# Substitutions in a minibinder against a DjlA N-terminal domain protein

The target is a co-chaperone DjlA N-terminal domain-containing protein from unclassified Gammaproteobacteria.

Target sequence: MTIKITKDRFTPAEWQSLLYAPLIIFNIVAGADGRIDQKEVAAFKKLLVEGLLSDIQLMKLVTNDLLQDLESLTSEVFAGKMDPNQCMESIRNAVDTELTQEEALAFKLALLSIGKKIAKASGGFLGLGNRICLSEKQAMVTLAAALHVINIPEGNG

Starting binder sequence: SFSKFFSRSELISYLRFLLALLGISSEEAPKMMEGMSEEELKKFLQKMKKKVKKKAEEIKKEVQQ

Structure prediction before any mutation:
């Protein structure tokens, strides 16, 4: 028997943190090269559609509510007042506290997939296939570490 | 507070993001903002936010059908 994930599994503060997650991921990855380009934004728009269709229930719910308030949430993120590290910590804590390990991992992997697809969108113009630039690779490692999907080695890989 | 939301450069960057979401090319977006004062840019921002809200509603309706 599978218990459905609903918004009510989270406190309001936790839910707000989750609503920022796709935008924070976008800013971290798209901003890694300094300037956000149109291909990354087009990829992000496609990812909103994909989120509404996601097999990951939490991603579907988050995407639905994000689209409901897209102009307000983007305004807050682009005003430059949000600390990306603190936001990622809040997202991780919300899912790790309120969800099973399997449910939390599924959402974390969905977020990393968003980041990877945005990174690929910026690298594909040069005709080198799915190349991701070095700064975007570092952003992806940082995201995975912040979500506790990987551990960052301290000198012995 | 609204008085702390955007510097001019942040306002232009956010407008470029919103225009890209609406499908406006990176070549056309600067032309649409050319010559605008900061106050005109703020009014343009509010207009573009309304268009993004409508676009988001359209996306949800299309997927749910």
């Amino acid at each position: 028997m599978t218990i459905k994930i609903t918004k009510d599994r989270f406190t309001p503060a936790e839910w707000q943190s989750l609503l920022y997650a796709p935008l924070i991921i976008f800013n971290i990855v798209a901003g890694a090269d300094g300037r956000i380009d149109q291909k990354e934004v087009a990829a992000f728009k496609k990812l909103l559609v994909e989120g509404l269709l996601s097999d990951i229930q939490l991603m579907k719910l988050v995407t639905n509510d994000l689209l409901q308030d897209l102009e307000s949430l983007t305004s807050e993120v682009f005003a430059g007042k949000m600390d990306p590290n603190q936001c990622m910590e809040s997202i991780r804590n919300a899912v790790d506290t309120e969800l099973t390990q399997e449910e939390a991992l599924a959402f974390k992997l969905a977020l990393l997939s968003i980041g990877k697809k945005i990174a690929k969108a910026s690298g594909g113009f040069l005709g080198l296939g799915n190349r991701i630039c070095l700064s975007e690779k570092q952003a992806m490692v940082t995201l995975a570490a912040a979500l506790h999907v990987i551990n960052i080695p301290e000198g012995n890989g | 507070s609204f008085s702390k939301f955007f510097s001019r450069s942040e306002l232009i960057s956010y407008l470029r993001f919103l225009l890209a979401l609406l499908g406006i090319s990176s070549e056309e977006a600067p032309k649409m903002m050319e010559g605008m004062s900061e106050e005109e840019l703020k009014k343009f921002l509010q207009k573009m936010k309304k268009k993004v809200k409508k676009k988001a509603e359209e996306i949800k309706k299309e997927v749910q059908q």

All structures, and all verdicts on whether binding rises, falls or holds, are computed rather than measured.

## 1. Arginine at position 49

With the starting binder as the reference, arginine goes in place of Lys49 in helix 3, and the modelled interface improves. Lysine rests against target Glu71. Arginine keeps that contact and adds a hydrogen bond to the Glu71 backbone, while binder Phe17 loses touch with target Phe44. The guanidinium group may help by offering more hydrogen-bond donors with the same positive charge. This variant becomes the reference.

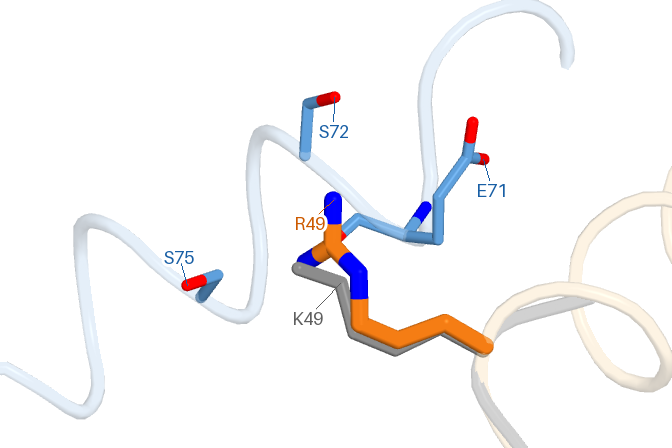
Arginine (orange) in place of Lys49 (gray), with target Glu71, Ser72 and Ser75 in blue. Each close-up shows one of several predicted models, with close polar atoms joined by dashes; the text counts only contacts that most of the models share.

## 2. Isoleucine at position 6

Isoleucine in place of Phe6, in the N-terminal loop, leaves predicted binding about the same. The ring lies against target Phe78 and Ala79, whereas isoleucine only grazes target Lys81. That aromatic packing therefore appears dispensable. The reference keeps Phe6.

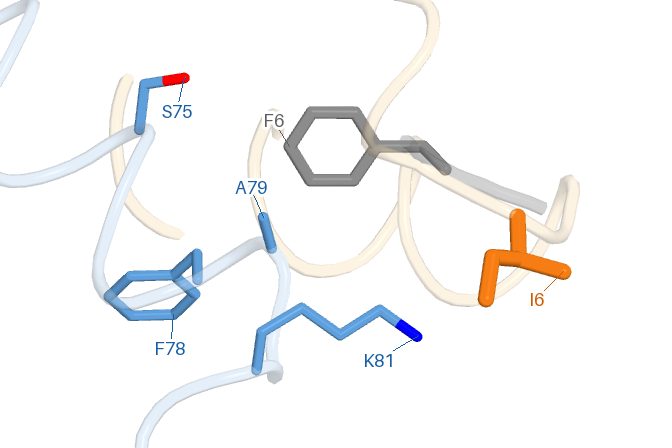
Isoleucine in place of Phe6, with target Ser75, Phe78, Ala79 and Lys81.

## 3. Valine at position 56

With valine in place of Ala56 in helix 3, the design is predicted to bind far worse. Alanine nestles against target Leu67 and Leu70, but the valine variant cannot be placed reliably on the target. A β-branched side chain may crowd this close approach, and it also suits a helix less well.

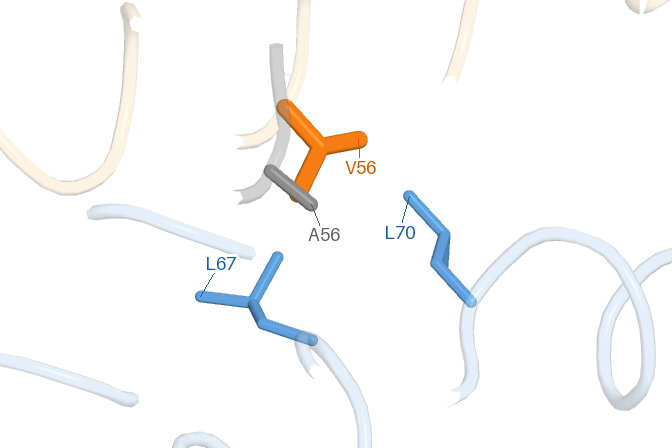
Valine in place of Ala56, with target Leu67 and Leu70.

## 4. Leucine at 27 and valine at 56

This trial combines leucine in place of loop residue Glu27 with valine in place of Ala56. The modelled interface deteriorates sharply. In the reference, Glu27 has no consistent partner and Ala56 meets target Leu67 and Leu70; the variant has no dependable binding mode. Val56 alone causes a similar loss, so the effect of Leu27 is unknown.

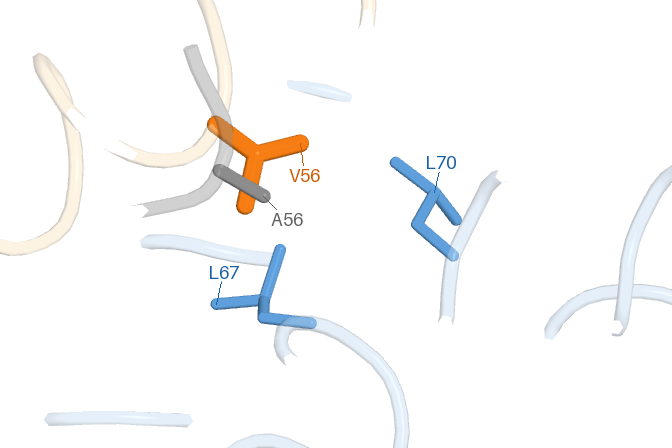
The valine substitution at Ala56, shown with target Leu67 and Leu70.

## 5. Arginine at position 6

Arginine in place of Phe6 gives a design predicted to bind much worse. Packing against target Phe78 and Ala79 gives way to glancing contact with target Ala79 and Gly80. Binder Lys4 gains a salt bridge to target Glu76 and binder Phe5 reaches target Phe78, but these do not compensate. Since isoleucine loses the same packing harmlessly, the likelier problem is a positive charge beside a nonpolar patch and target Lys81.

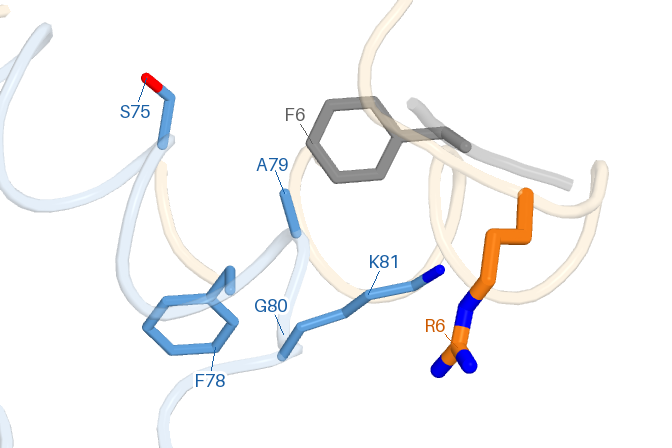
Arginine in place of Phe6, with target Phe78, Ala79, Gly80 and Lys81.

## 6. Isoleucine at 21 and glutamate at 49

With isoleucine in place of Leu21 in helix 1 and glutamate in place of Arg49, the modelled interface deteriorates severely. Leu21 sits against target Val41 and Lys45, with a backbone hydrogen bond to the latter, and Arg49 bonds to target Glu71. The variant's placement is too uncertain to assign contacts. Glutamate could repel Glu71 and isoleucine could fit poorly, but the two effects cannot be separated.

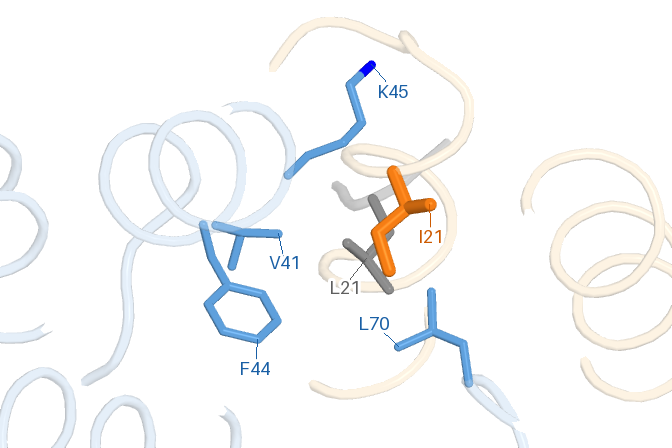
Isoleucine in place of Leu21, with target Val41, Phe44, Lys45 and Leu70.

## 7. Methionine at position 18

Methionine goes in place of Leu18 in helix 1, and the design is predicted to bind far worse. Leucine only brushes target Thr74, and methionine makes no lasting contact, so the contacts do not explain a loss this large. Leu18 may instead support the binder's own fold.

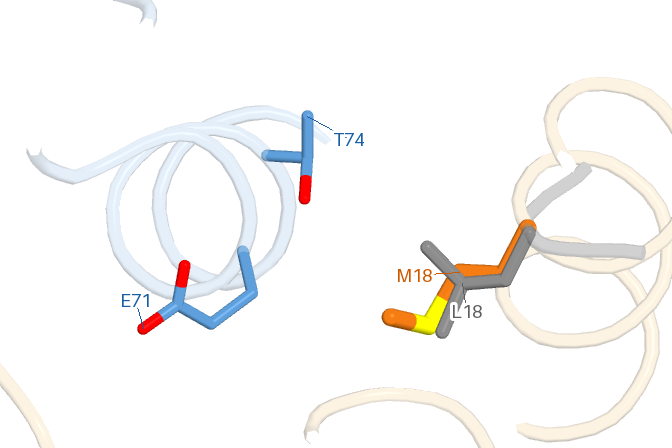
Methionine in place of Leu18, with target Glu71 and Thr74.

## 8. Tyrosine at position 64

Tyrosine in place of Gln64, at the end of helix 3, makes little difference to predicted binding. Glutamine lightly touches target Leu52 and Asn64. Tyrosine hydrogen-bonds to Asn64, and binder Phe17 regains target Phe44. A bond at the rim may be worth little because water competes for it. The substitution is not kept.

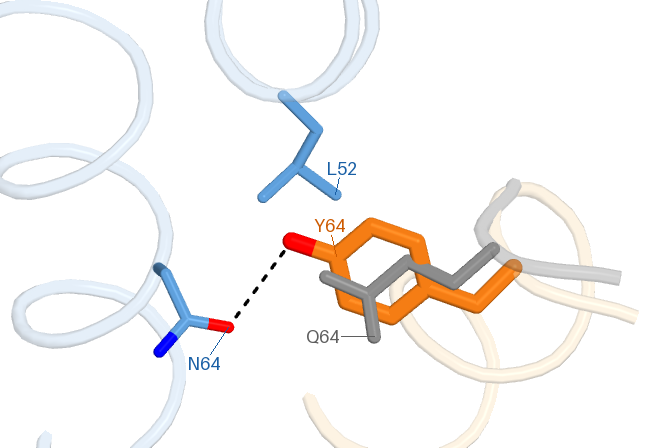
Tyrosine in place of Gln64, with target Leu52 and Asn64.

## 9. Serine at 5 and histidine at 17

Serine in place of loop residue Phe5 accompanies histidine in place of Phe17 in helix 1. The modelled interface deteriorates greatly. Phe5 leans on target Ala79, and Phe17 fits among target Phe26, Val41, Thr74 and Phe78; without them, no trustworthy complex emerges. A polar imidazole plausibly suits that largely hydrophobic pocket poorly, although Ser5 may share the blame.

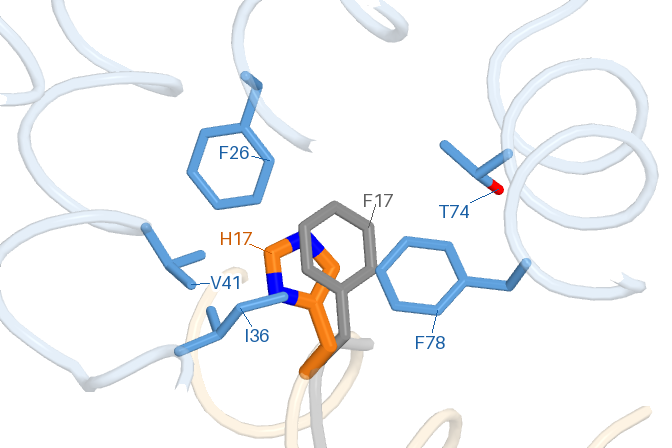
Histidine in place of Phe17, overlaid on the earlier design's pose, with target Phe26, Ile36, Val41, Thr74 and Phe78.

## 10. Methionine at position 56

A design with methionine in place of Ala56 is predicted to bind far worse. The close fit against target Leu67 and Leu70 gives way to an uncertain placement. Methionine is unbranched and favors helices, so its failure alongside valine points to size as the shared problem.

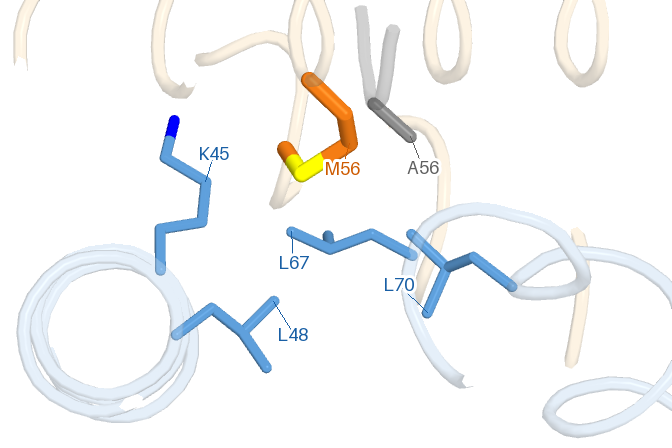
Methionine in place of Ala56, with target Lys45, Leu48, Leu67 and Leu70.

## 11. Leucine at 2 and histidine at 20

Leucine goes in place of loop residue Phe2 and histidine in place of Ala20 in helix 1, and the modelled interface deteriorates sharply. Leu2 meets target Ser75, where phenylalanine has no regular partner. His20 retains alanine's contact with target Val41 and adds target Gln38. These gains do not explain the loss; histidine may be too bulky here, but its effect is not isolated.

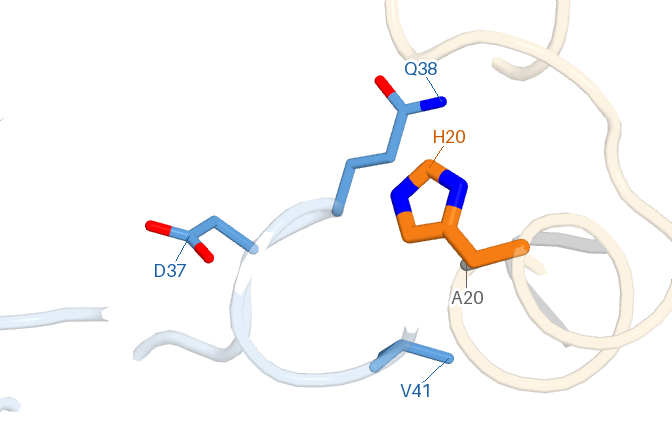
Histidine in place of Ala20, with target Asp37, Gln38 and Val41.

## 12. Glutamine at 18 and methionine at 56

With glutamine in place of Leu18 and methionine in place of Ala56, the design is predicted to bind worse. The binder shifts, and position 18 skims target Glu71 instead of Thr74. Met56 leaves target Leu67 and lies against target Phe44, Leu70, Glu71 and Thr74. Binder Phe17 and Ala20 gain packing, including on target Ile36, but binder Tyr14 loses its hydrogen bonds to target Glu71 and Thr74. The shift seems to accommodate methionine at the expense of Tyr14.

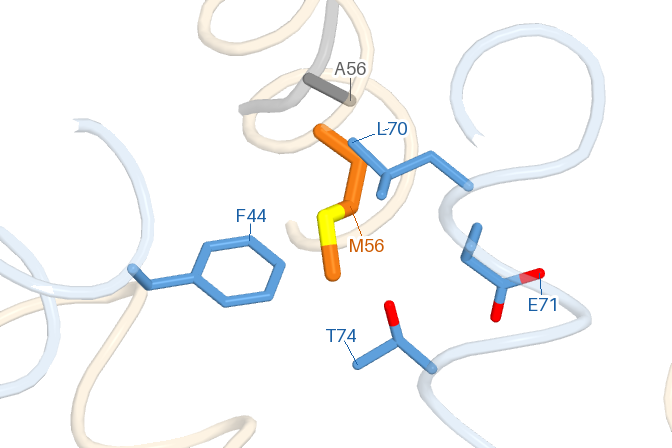
Methionine in place of Ala56, with the old binder overlaid on the new pose beside target Phe44, Leu70, Glu71 and Thr74.

## 13. Isoleucine at position 5

Isoleucine in place of Phe5 leaves predicted binding essentially unchanged. This loop position loses its contact with target Ala79. Elsewhere, binder Glu10 gains a salt bridge to target Lys81, and binder Ser26 loses a backbone hydrogen bond to target Gln38. These changes may cancel or may each matter little. The reference still carries only the Arg49 substitution.

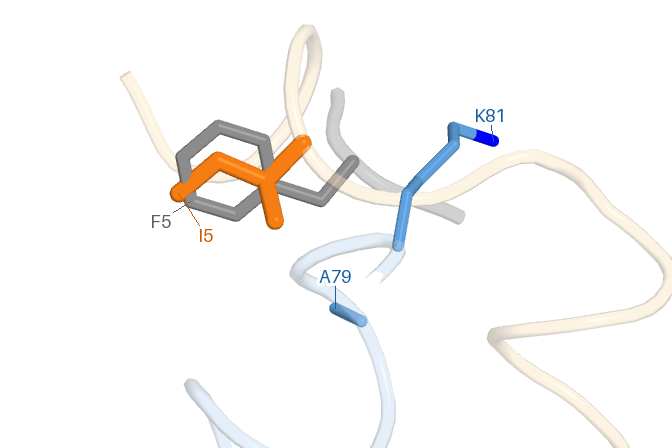
Isoleucine in place of Phe5, with target Ala79 and Lys81.

## 14. Glutamine at 10 and aspartate at 26

This trial pairs glutamine in place of Glu10 in helix 1 with aspartate in place of loop residue Ser26. The modelled interface improves. Glu10 has no steady partner, whereas Gln10 hydrogen-bonds to the backbone of target Ala79. Asp26 keeps serine's backbone hydrogen bond to target Gln38, adds a bond to that residue's main chain and packs against it. Binder Ala20 also reaches Gln38.

An amide can donate to a backbone carbonyl, and a carboxylate readily accepts from a backbone NH, so either substitution or both could be responsible. Both enter the reference.

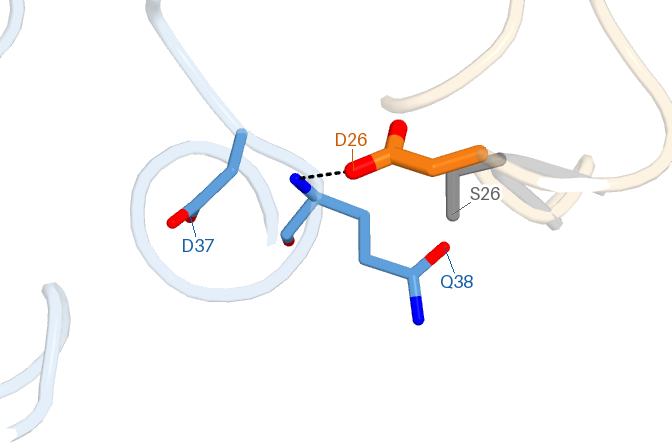
Aspartate in place of Ser26, with target Asp37 and Gln38.

## 15. Methionine at position 53

Methionine in place of Lys53 in helix 3 yields a design predicted to bind far worse. Lysine lies along target Glu71, but methionine meets target Asn151 in a displaced complex. Binder Ala56 loses target Leu67 and Leu70, and binder Leu21 no longer packs against target Lys45. Methionine has a similar shape but no charge, suggesting that attraction to Glu71 helps position helix 3. Lys53 stays.

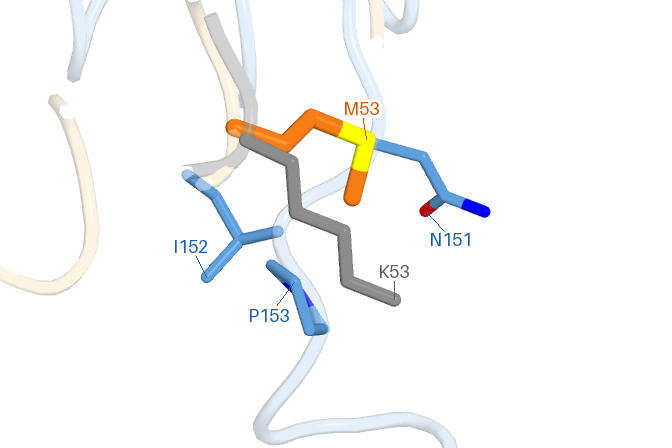
Methionine in place of Lys53, with the old binder overlaid on the new pose beside target Asn151, Ile152 and Pro153.

## 16. Methionine at 13 and phenylalanine at 21

Helix 1 receives methionine in place of Ser13 and phenylalanine in place of Leu21, and the design is predicted to bind better. Serine scarcely reaches target Phe78, while methionine packs against both it and target Ile36. Phe21 preserves leucine's contacts with target Val41 and Lys45 and extends to target Leu48 and Leu70.

Binder Gln10 also settles against target Ala79, and binder Arg49 recovers a bond to the target Glu71 backbone that had lapsed. Binder Ile59 and Val63 lose target Leu67 and Val49, respectively. Fuller coverage of hydrophobic surface probably explains the gain, though neither substitution is tested alone. Both are carried forward.

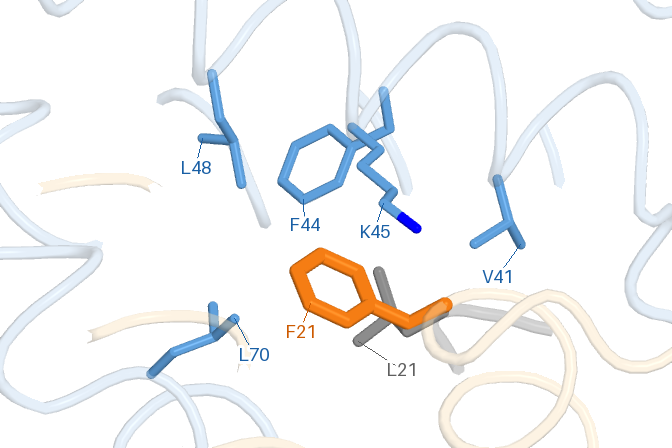
Phenylalanine in place of Leu21, with target Val41, Phe44, Lys45, Leu48 and Leu70.

## 17. Valine at 4 and isoleucine at 5

With valine in place of Lys4 and isoleucine in place of Phe5, predicted binding holds about level. Valine rests on target Ser75, which lysine only brushes, and position 5 grazes target Ala79 either way. Binder Arg49 loses its bond to the target Glu71 backbone, so that bond may not be essential. These loop positions appear to contribute little, and the reference is unchanged.

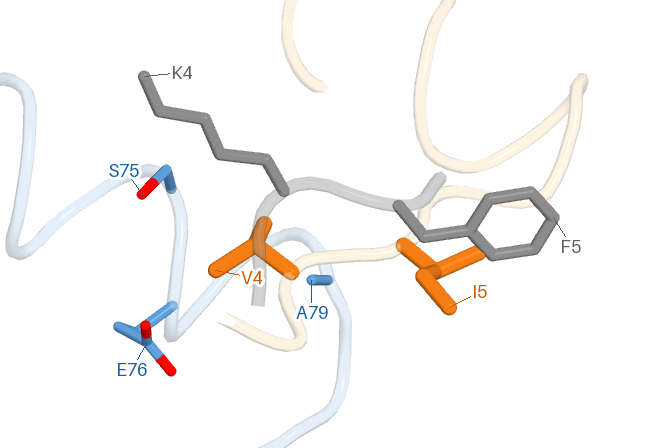
Valine in place of Lys4 and isoleucine in place of Phe5, with target Ser75, Glu76 and Ala79.

## What the target wants from a binder

The best design comes from trial 16. It carries Gln10, Met13, Phe21, Asp26 and Arg49, has a confidently modelled interface and is predicted to bind far better than the start.

Final binder sequence: SFSKFFSRSQLIMYLRFLLAFLGISDEEAPKMMEGMSEEELKKFLQKMRKKVKKKAEEIKKEVQQ

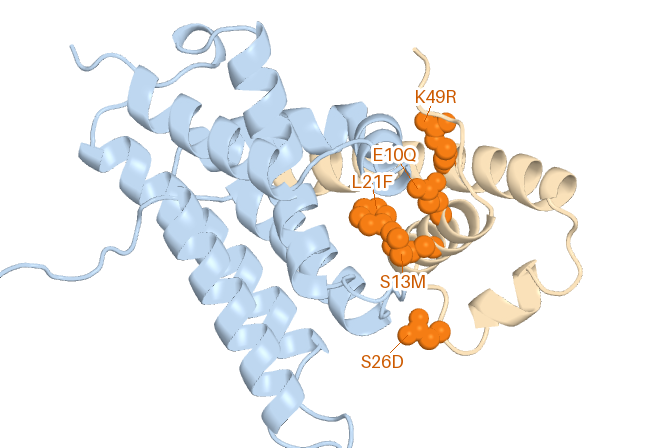
The final complex, with the target pale blue, the binder pale orange and side chains that differ from the start as orange spheres.

The predictions favor large nonpolar side chains on helix 1, where Met13, Phe17 and Phe21 cover a target surface that includes Phe26, Ile36, Val41, Phe44, Leu48, Leu70 and Phe78. Binder Tyr14, never substituted, adds hydrogen bonds to target Glu71, Thr74 and Ser75. At the edges, the favored residues are polar ones that reach the target backbone: Gln10 at target Ala79 and Asp26 at target Gln38, tested only together.

On helix 3, the predictions favor a very small residue at position 56, against target Leu67 and Leu70, and positive side chains at 49 and 53, beside target Glu71. Binder Val52, Ile59, Lys60 and Val63 extend this face but remain untested.

The predictions argue against bulk at binder position 56, arginine at 6 and methionine at 18 or 53. Histidine at 17 or 20, isoleucine at 21 and glutamate at 49 are also suspect, on the weaker evidence of paired substitutions. Valine at 4, isoleucine at 5 or 6 and tyrosine at 64 are tolerated but bring no predicted gain.